Side-chain changes in a minibinder against a Micromonospora SH3 domain-containing protein

The target was an SH3 domain-containing protein from Micromonospora.

Target sequence: MTTRRMSARLAGIALLAAAVTYVVPATPASAACGQGWSDRSSRTAVVTADGVRYRTGPHTSCTAYGQVNRGVTAYLDCATRGDTVNGIAVWWHARFSTGGSGFISGAYLNPWVQYTTENC

Starting binder sequence: GEEQELFFLHVKIDIKKKKGKKVEIVKGILAFKDKKLAEKMKKKLEKLLKEYGVKDAEIEVSEEIIPENLELDDEEEVFENFLKRVKKPIKAA

Structure prediction before any mutation:
């Protein structure tokens, strides 16, 4: 059986009054700045670059609380999807060995992970 | 939810430093929609590591059905970005 993307769309007549015809907003499910988190993971990772910001949410537009440098340990809490950085859209809420916490792009972590179930 | 079959390339590479007792470990899990592409990328990575003399690596493809339908970025571009992460500590050794 061939793998297939699910894409069943009828021509867009949105005027039918059916209970199942609710149109979900088309925006991608991205976490906002100030997103909640919970401790869903026991993983640790190591920061791979200097000056990497940790932020209020999983977007490069979110305010940074601070920065961490190469070699800092990140105690990972949970993951969510956000802005793509170097091909990785996974962001982690983490607590750092240097004392700060916040959302950091998975692009700057070792291991480099494209998918996890440990979601915020 | 929808289900999707994906193929994951699991990578663990131990890179020994010349002055060192320390080993730099590079890990990754990369996702592909096509098994043939995942196996091709595995072979490409194995060839690269052999050319650089890296002997301690675990590189495996698994197939998984996940309970969601992920939009993947350009799989080849993502793999090339991962290769930069592999090459950096090798060239620094």
């Amino acid at each position: 059986m061939t793998t297939r993307r699910m894409s069943a769309r009828l021509a867009g007549i949105a005027l039918l009054a059916a209970a199942v015809t609710y149109v979900v907003p088309a925006t991608p499910a991205s976490a906002a700045c100030g997103q909640g988190w919970s401790d869903r993971s026991s993983r640790t990772a190591v920061v791979t670059a200097d000056g990497v910001r940790y932020r209020t949410g999983p977007h490069t537009s979110c305010t940074a609380y601070g920065q961490v440098n190469r070699g800092v340990t990140a105690y990972l809490d949970c993951a969510t999807r956000g802005d793509t950085v170097n091909g990785i859209a996974v962001w982690w809420h983490a607590r750092f060995s240097t004392g700060g916490s916040g959302f950091i792009s998975g692009a700057y972590l070792n291991p480099w992970v494209q998918y996890t179930t440990e979601n915020c | 939810g929808e289900e999707q079959e994906l193929f994951f390339l699991h990578v663990k590479i131990d890179i020994k430093k010349k002055k060192g007792k320390k080993v730099e470990i590079v890990k990754g899990i990369l996702a592909f929609k096509d098994k043939k592409l995942a196996e091709k990328m595995k072979k490409k990575l194995e060839k690269l590591l052999k050319e650089y003399g890296v002997k301690d690596a675990e590189i495996e493809v698994s197939e998984e059905i996940i309970p969601e339908n992920l939009e993947l970025d350009d799989e080849e571009e993502v793999f090339e970005n991962f290769l930069k992460r592999v090459k950096k500590p090798i060239k620094a050794a």

All structures and binding effects described here were predicted by computation, and none was measured in a laboratory.

The first variant was A31->Y/D73->H. Binder A31, in the second strand, made a backbone hydrogen bond to target Q114, and D73, in a loop, grazed target T84, G87 and I88. Predicted engagement of the target waned, and the starting design was kept. The variant had no reliable placement on the target, so its contacts could not be read. A bulky tyrosine may have disturbed the backbone bond, or the loop may have needed its negative charge, but the two effects were not separated.

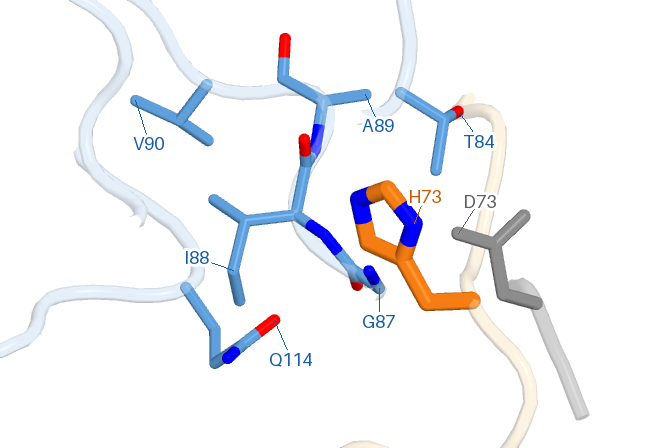
D73->H beside target T84, G87, I88 and Q114, with the old side chain in gray, the new one in orange and target residues in blue. These views use one predicted model apiece and draw its polar contacts as dashes; a bond that most other predictions lack is treated as absent in the text.

In E68->D/E77->A, the binder loop residue E68 had hydrogen-bonded to target Y115 and rested against it, while E77, in the second helix, had no consistent contact. The starting design remained the better predicted binder. No dependable arrangement of the complex emerged. Aspartate keeps the charge of glutamate but is one carbon shorter, so it may have fallen short of Y115, although the loss of E77 could also have mattered.

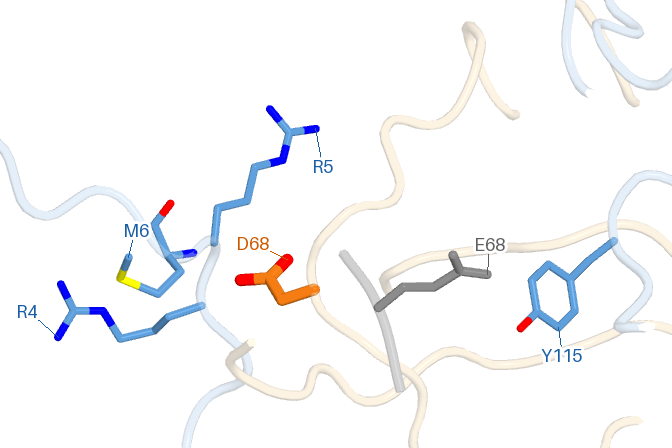
E68->D near target R4, R5, M6 and Y115, with the variant overlaid on the earlier design's pose.

The single change L30->N replaced a leucine in the binder's second strand that only brushed target Q114. Following this change, the complex showed impaired binding in the prediction, and the leucine stayed. The binder's position became uncertain. So light a contact hardly explained the loss, but asparagine is polar and poorly suited to strands, and it may have unsettled the segment whose backbone paired with the target.

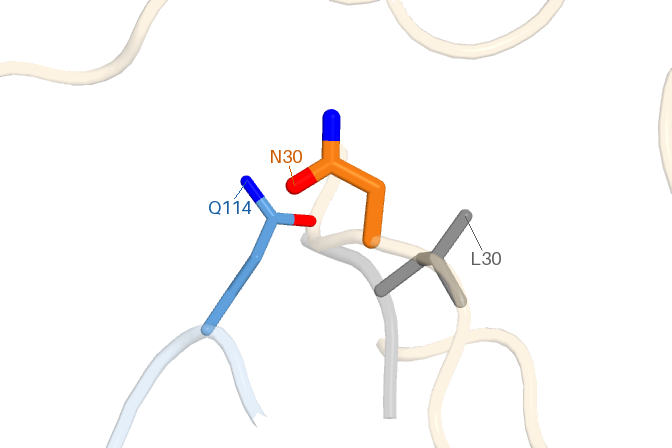
L30->N next to target Q114, with the variant overlaid on the earlier design's pose.

The variant D73->I/V78->H altered the binder aspartate lying near target T84, G87 and I88, together with a valine in the second helix that sat against target G87. Modelled engagement weakened, and neither change was adopted. There was no trustworthy model of the complex. Histidine may have been too large or polar for the close approach to G87. This was also another loss in which D73 had been replaced, though again not by itself.

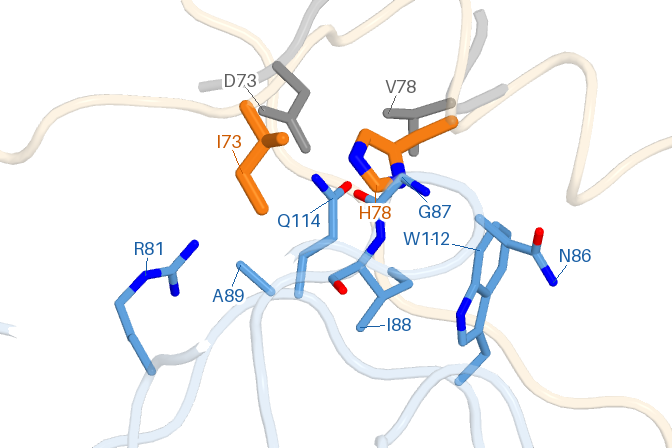
D73->I/V78->H among target R81, N86, G87, I88, W112 and Q114, with the variant overlaid on the earlier design's pose.

Next came I29->V/R85->Y. Binder I29 formed backbone-to-backbone hydrogen bonds with target W112 and Q114. R85, in the second helix, lay against W112 and hydrogen-bonded to the backbone of target L109. This variant was predicted to outperform the starting design and became the best design so far. V29 preserved the backbone pairing, as expected for another branched residue that suits strands. Y85 kept the contacts with W112 and L109 and also reached target T48, while binder L30 and V78 settled against W112. A tyrosine offers both a flat ring and a hydrogen-bonding hydroxyl, and fuller enclosure of the tryptophan plausibly helped, but neither change could be credited alone.

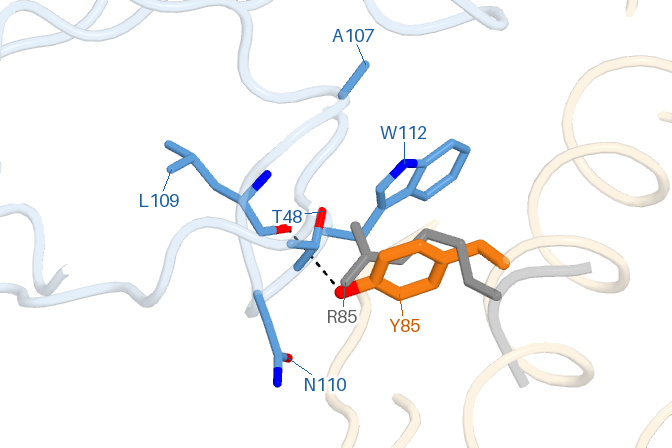
R85->Y with target T48, L109, N110 and W112.

On that background, L30->Q/V78->M changed two binder residues that now bordered target W112, with V78 also touching G87. The complex showed severely impaired predicted binding, and the pair was discarded. No clear binding geometry was obtained. Glutamine, like asparagine before it, put a polar amide at position 30, and methionine, like histidine, enlarged position 78. Either could have spoiled the nonpolar surroundings of W112.

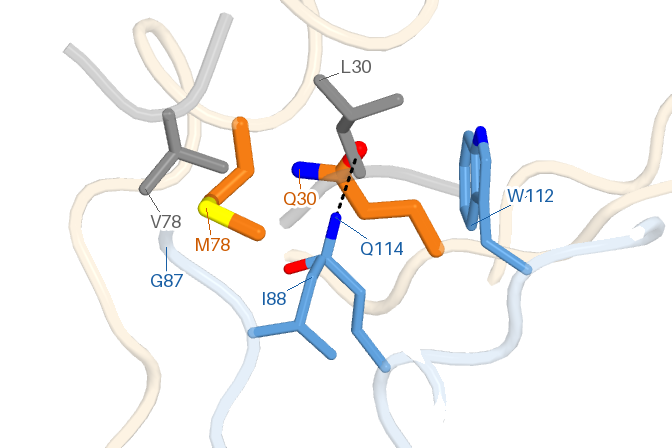
L30->Q/V78->M around target G87, I88, W112 and Q114.

In I65->E/N81->A, binder I65 lay in the third strand without a regular target contact, and binder N81, in the second helix, by then only skimmed target N86 and G87. Computed engagement intensified greatly, and both changes were carried forward. E65 stayed clear of the target, whereas A81 fitted against G87. Binder D73 gained a salt bridge with target R81. Some packing was lost, namely binder E68 on target Y115, binder L70 on target R81 and binder V78 on target G87. A small, helix-favoring alanine may have let the helix sit better against the target loop, though an indirect effect of E65 was not excluded.

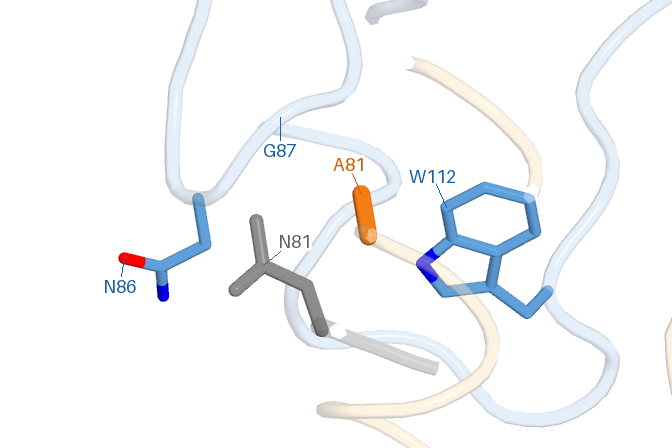
N81->A facing target N86, G87 and W112.

The variant G28->V/F82->M changed a glycine in the binder's second strand, marginally in contact with target W112, and a phenylalanine in the second helix that pressed on the same tryptophan. The best design so far was by a wide margin the better predicted binder and was retained. The variant found no well-defined position. Valine added bulk beside W112 while methionine removed an aromatic ring from it, so either change could have been responsible.

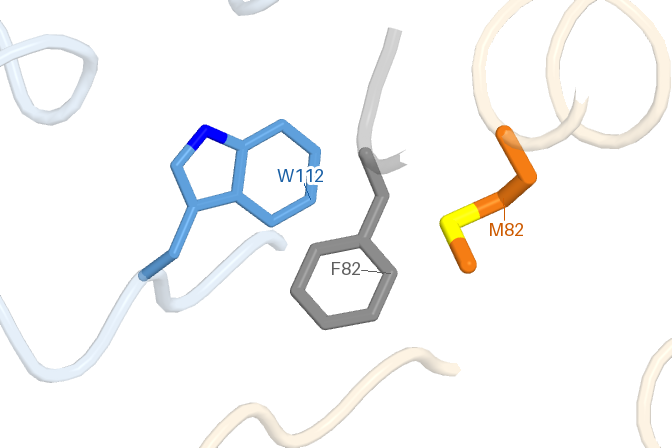
F82->M beside target W112, with the variant overlaid on the earlier design's pose.

The change M41->R fell in the binder's first helix, where the methionine had no lasting contact with the target. The resulting complex showed improved binding in the model, and R41 joined the best design so far. The arginine did not engage the target either, but binder L72 came to rest on target Y115 and binder D73 gained a hydrogen bond to target Q114. The benefit was presumably indirect, and the contacts did not reveal how it arose.

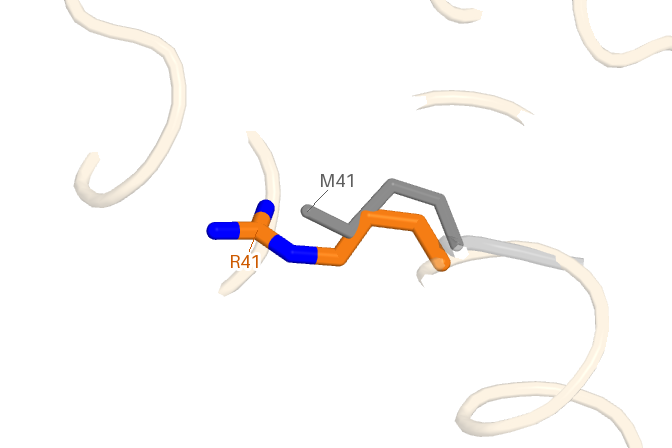
M41->R, with no target residue near enough to be drawn.

In I25->Y/F82->M, binder I25, in the second strand, had made a backbone hydrogen bond to target N110, and F82 had lain against target W112. Predicted engagement waned sharply, and the variant was dropped. Its placement was unresolved. A backbone bond does not require a particular side chain, but tyrosine could have shifted the strand. The loss of the F82 ring, shared with an earlier unfavorable variant, was an equally possible cause.

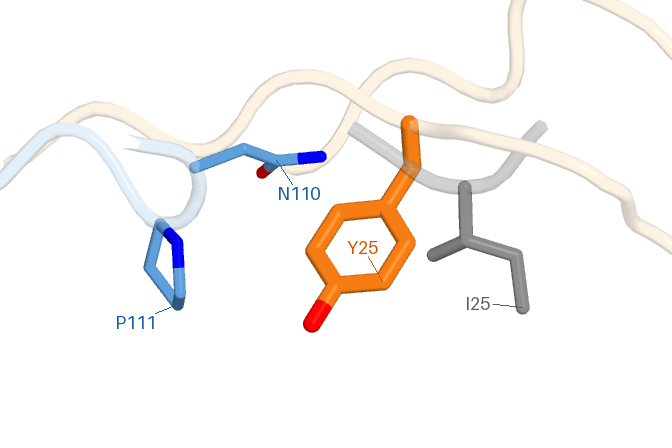
I25->Y near target N110 and P111, with the variant overlaid on the earlier design's pose.

G28->V was then made alone, at the binder glycine that grazed target W112. The best design so far remained much the stronger predicted binder, so the glycine was kept. The complex could not be modelled with confidence. This variant showed that the valine was enough for a large loss. Glycine has no side chain and tolerates unusual backbone angles, so it probably gave W112 room or allowed the strand a shape that valine disfavored.

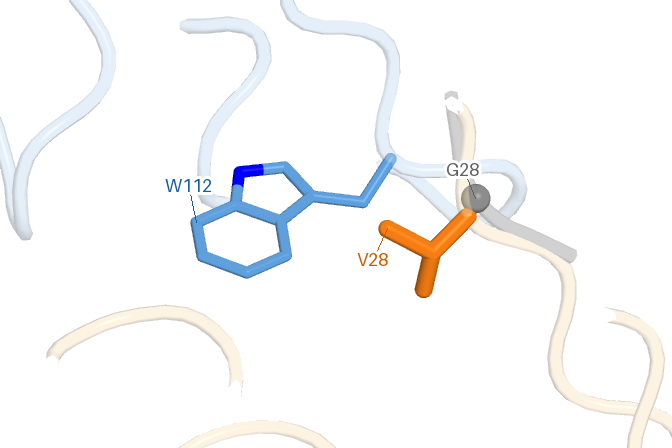
G28->V next to target W112.

The pair G28->V/F82->M was tried again, now with R41 present, replacing the binder glycine at the edge of target W112 and the phenylalanine resting on it. Modelled binding was heavily impaired, and the pair was set aside. Once more no convincing pose appeared. Since V28 alone was so costly, the result said little about M82.

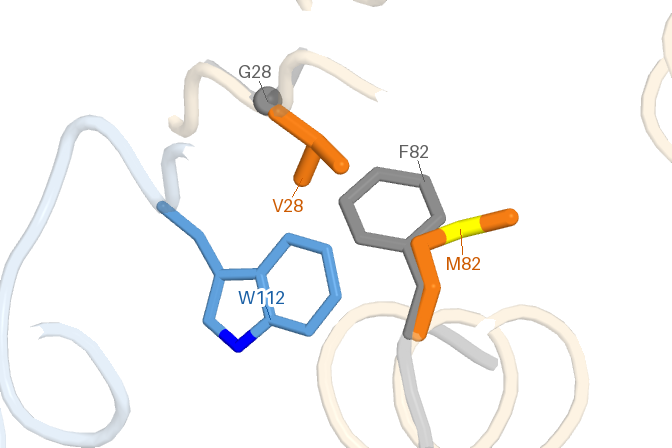
G28->V/F82->M around target W112, with the variant overlaid on the earlier design's pose.

The variant F82->M/L83->K replaced the binder's aromatic partner for target W112 and the next residue in the helix, a leucine with no persistent target contact. Engagement was predicted to fall steeply, and the best design so far was unchanged. The binder's location on the target was again in doubt. Flexible methionine may be a poor substitute for a flat ring against tryptophan, although a charge at position 83 could also have disturbed the binder's own packing.

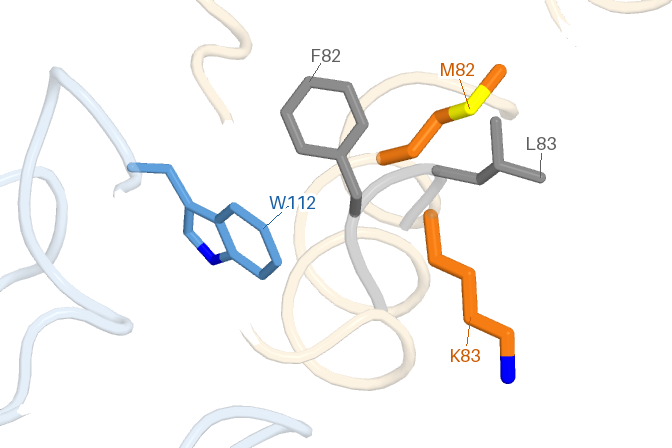
F82->M/L83->K near target W112, with the variant overlaid on the earlier design's pose.

In G28->V/L70->V, the binder glycine near target W112 was changed along with a binder loop leucine that lay on target Y115. The best design so far was predicted to bind far better, and both changes were rejected. Here contacts could be read: V28 packed against W112 and V70 still reached Y115, but binder D73 lost its hydrogen bond to target Q114. A valine could therefore fit at position 28, though perhaps only by shifting the interface. More contact with W112 did not bring better predicted binding.

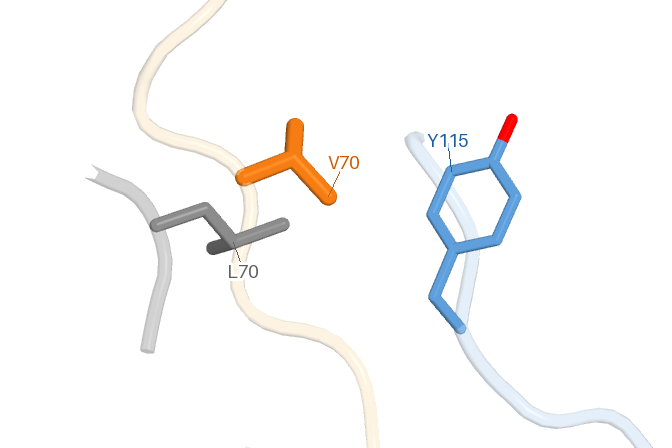
L70->V beside target Y115.

The variant L70->V/F82->M combined changes at the binder leucine on target Y115 and the phenylalanine on target W112. The complex showed greatly impaired computed binding, and the variant was not taken further. Both new side chains kept those partners, and binder V26, I66 and E71 gained packing on target W112, Y115 and R81, respectively. However, binder L6 left Y115, D73 lost its hydrogen bond to Q114, and Y85 lost its bond to the L109 backbone. The replacements may have held the two target rings less snugly and let the interface slip, but neither was tested alone.

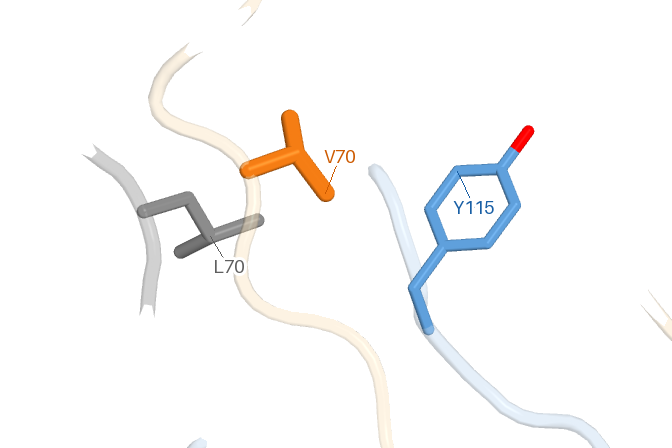
L70->V with target Y115.

In F8->M/A81->G, binder F8, in the first strand, had packed against target Y115, and binder A81 had only light contact with target N86, G87 and W112. Predicted engagement intensified, and both changes were kept. M8 made just a glancing contact with Y115, which gained binder I66 as a partner and lost L72. G81 remained lightly in touch with N86 and W112. Binder Y85 exchanged its hydrogen bond to the L109 backbone for one to target N110, against which it also packed. Glycine usually costs helix stability, but it may have eased the helix's approach to the target, and a smaller residue at position 8 may have made room for I66. Their separate contributions were unknown.

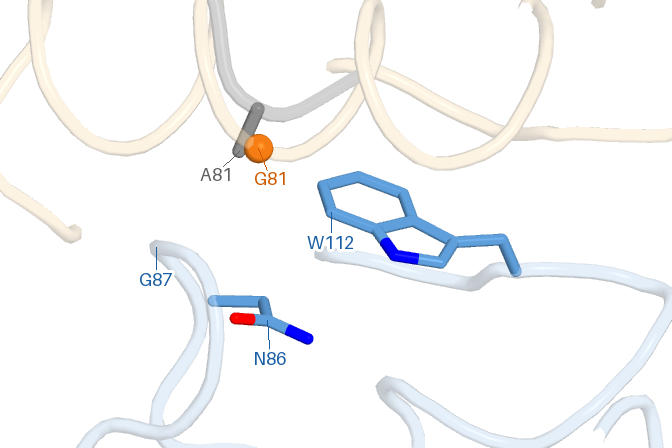
A81->G facing target N86, G87 and W112.

This variant was the best overall, with far better predicted binding than the start and a confidently modelled interface. Relative to the starting binder it carried F8->M/I29->V/M41->R/I65->E/N81->G/R85->Y.

Final binder sequence: GEEQELFMLHVKIDIKKKKGKKVEIVKGVLAFKDKKLAEKRKKKLEKLLKEYGVKDAEIEVSEEEIPENLELDDEEEVFEGFLKYVKKPIKAA

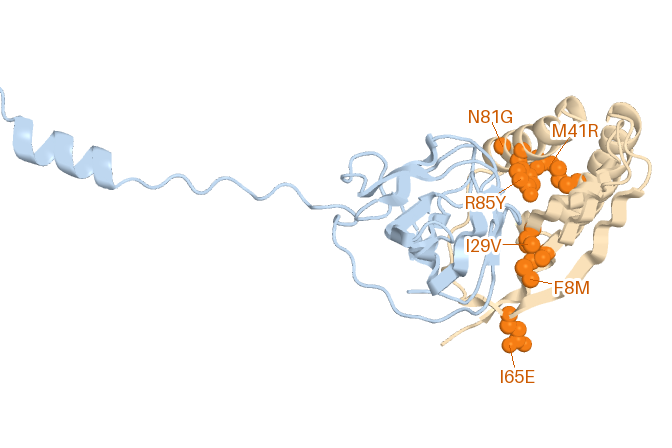
The whole final complex, with the target in pale blue, the binder in pale orange and the side chains that differ from the start as orange spheres.

The predictions favored a binder whose strand ran along target N110 to Q114, held by backbone hydrogen bonds from binder I25, K27, V29 and A31. Target W112 was the center of the side-chain interface, enclosed by nonpolar L30 and V78 and aromatic F82 and Y85, with glycine beside it at position 28. Target Y115 was met by the aliphatic binder residues L6, I66 and L70, and did not appear to need a ring at position 8. Polar contacts completed the site: binder D73 supplied an acidic partner for target R81 and hydrogen bonds to Q114 and the A89 backbone, while binder K84 and Y85 bonded to target N86 and N110. Small residues at binder position 81, facing target N86 and G87, accompanied gains, as did arginine at position 41, away from the interface.

The predictions most clearly disfavored valine at binder position 28 and asparagine at position 30, each of which was costly alone. They also argued against methionine at 82, valine at 70, larger side chains at 78 and replacement of D73, although these were seen only alongside other changes.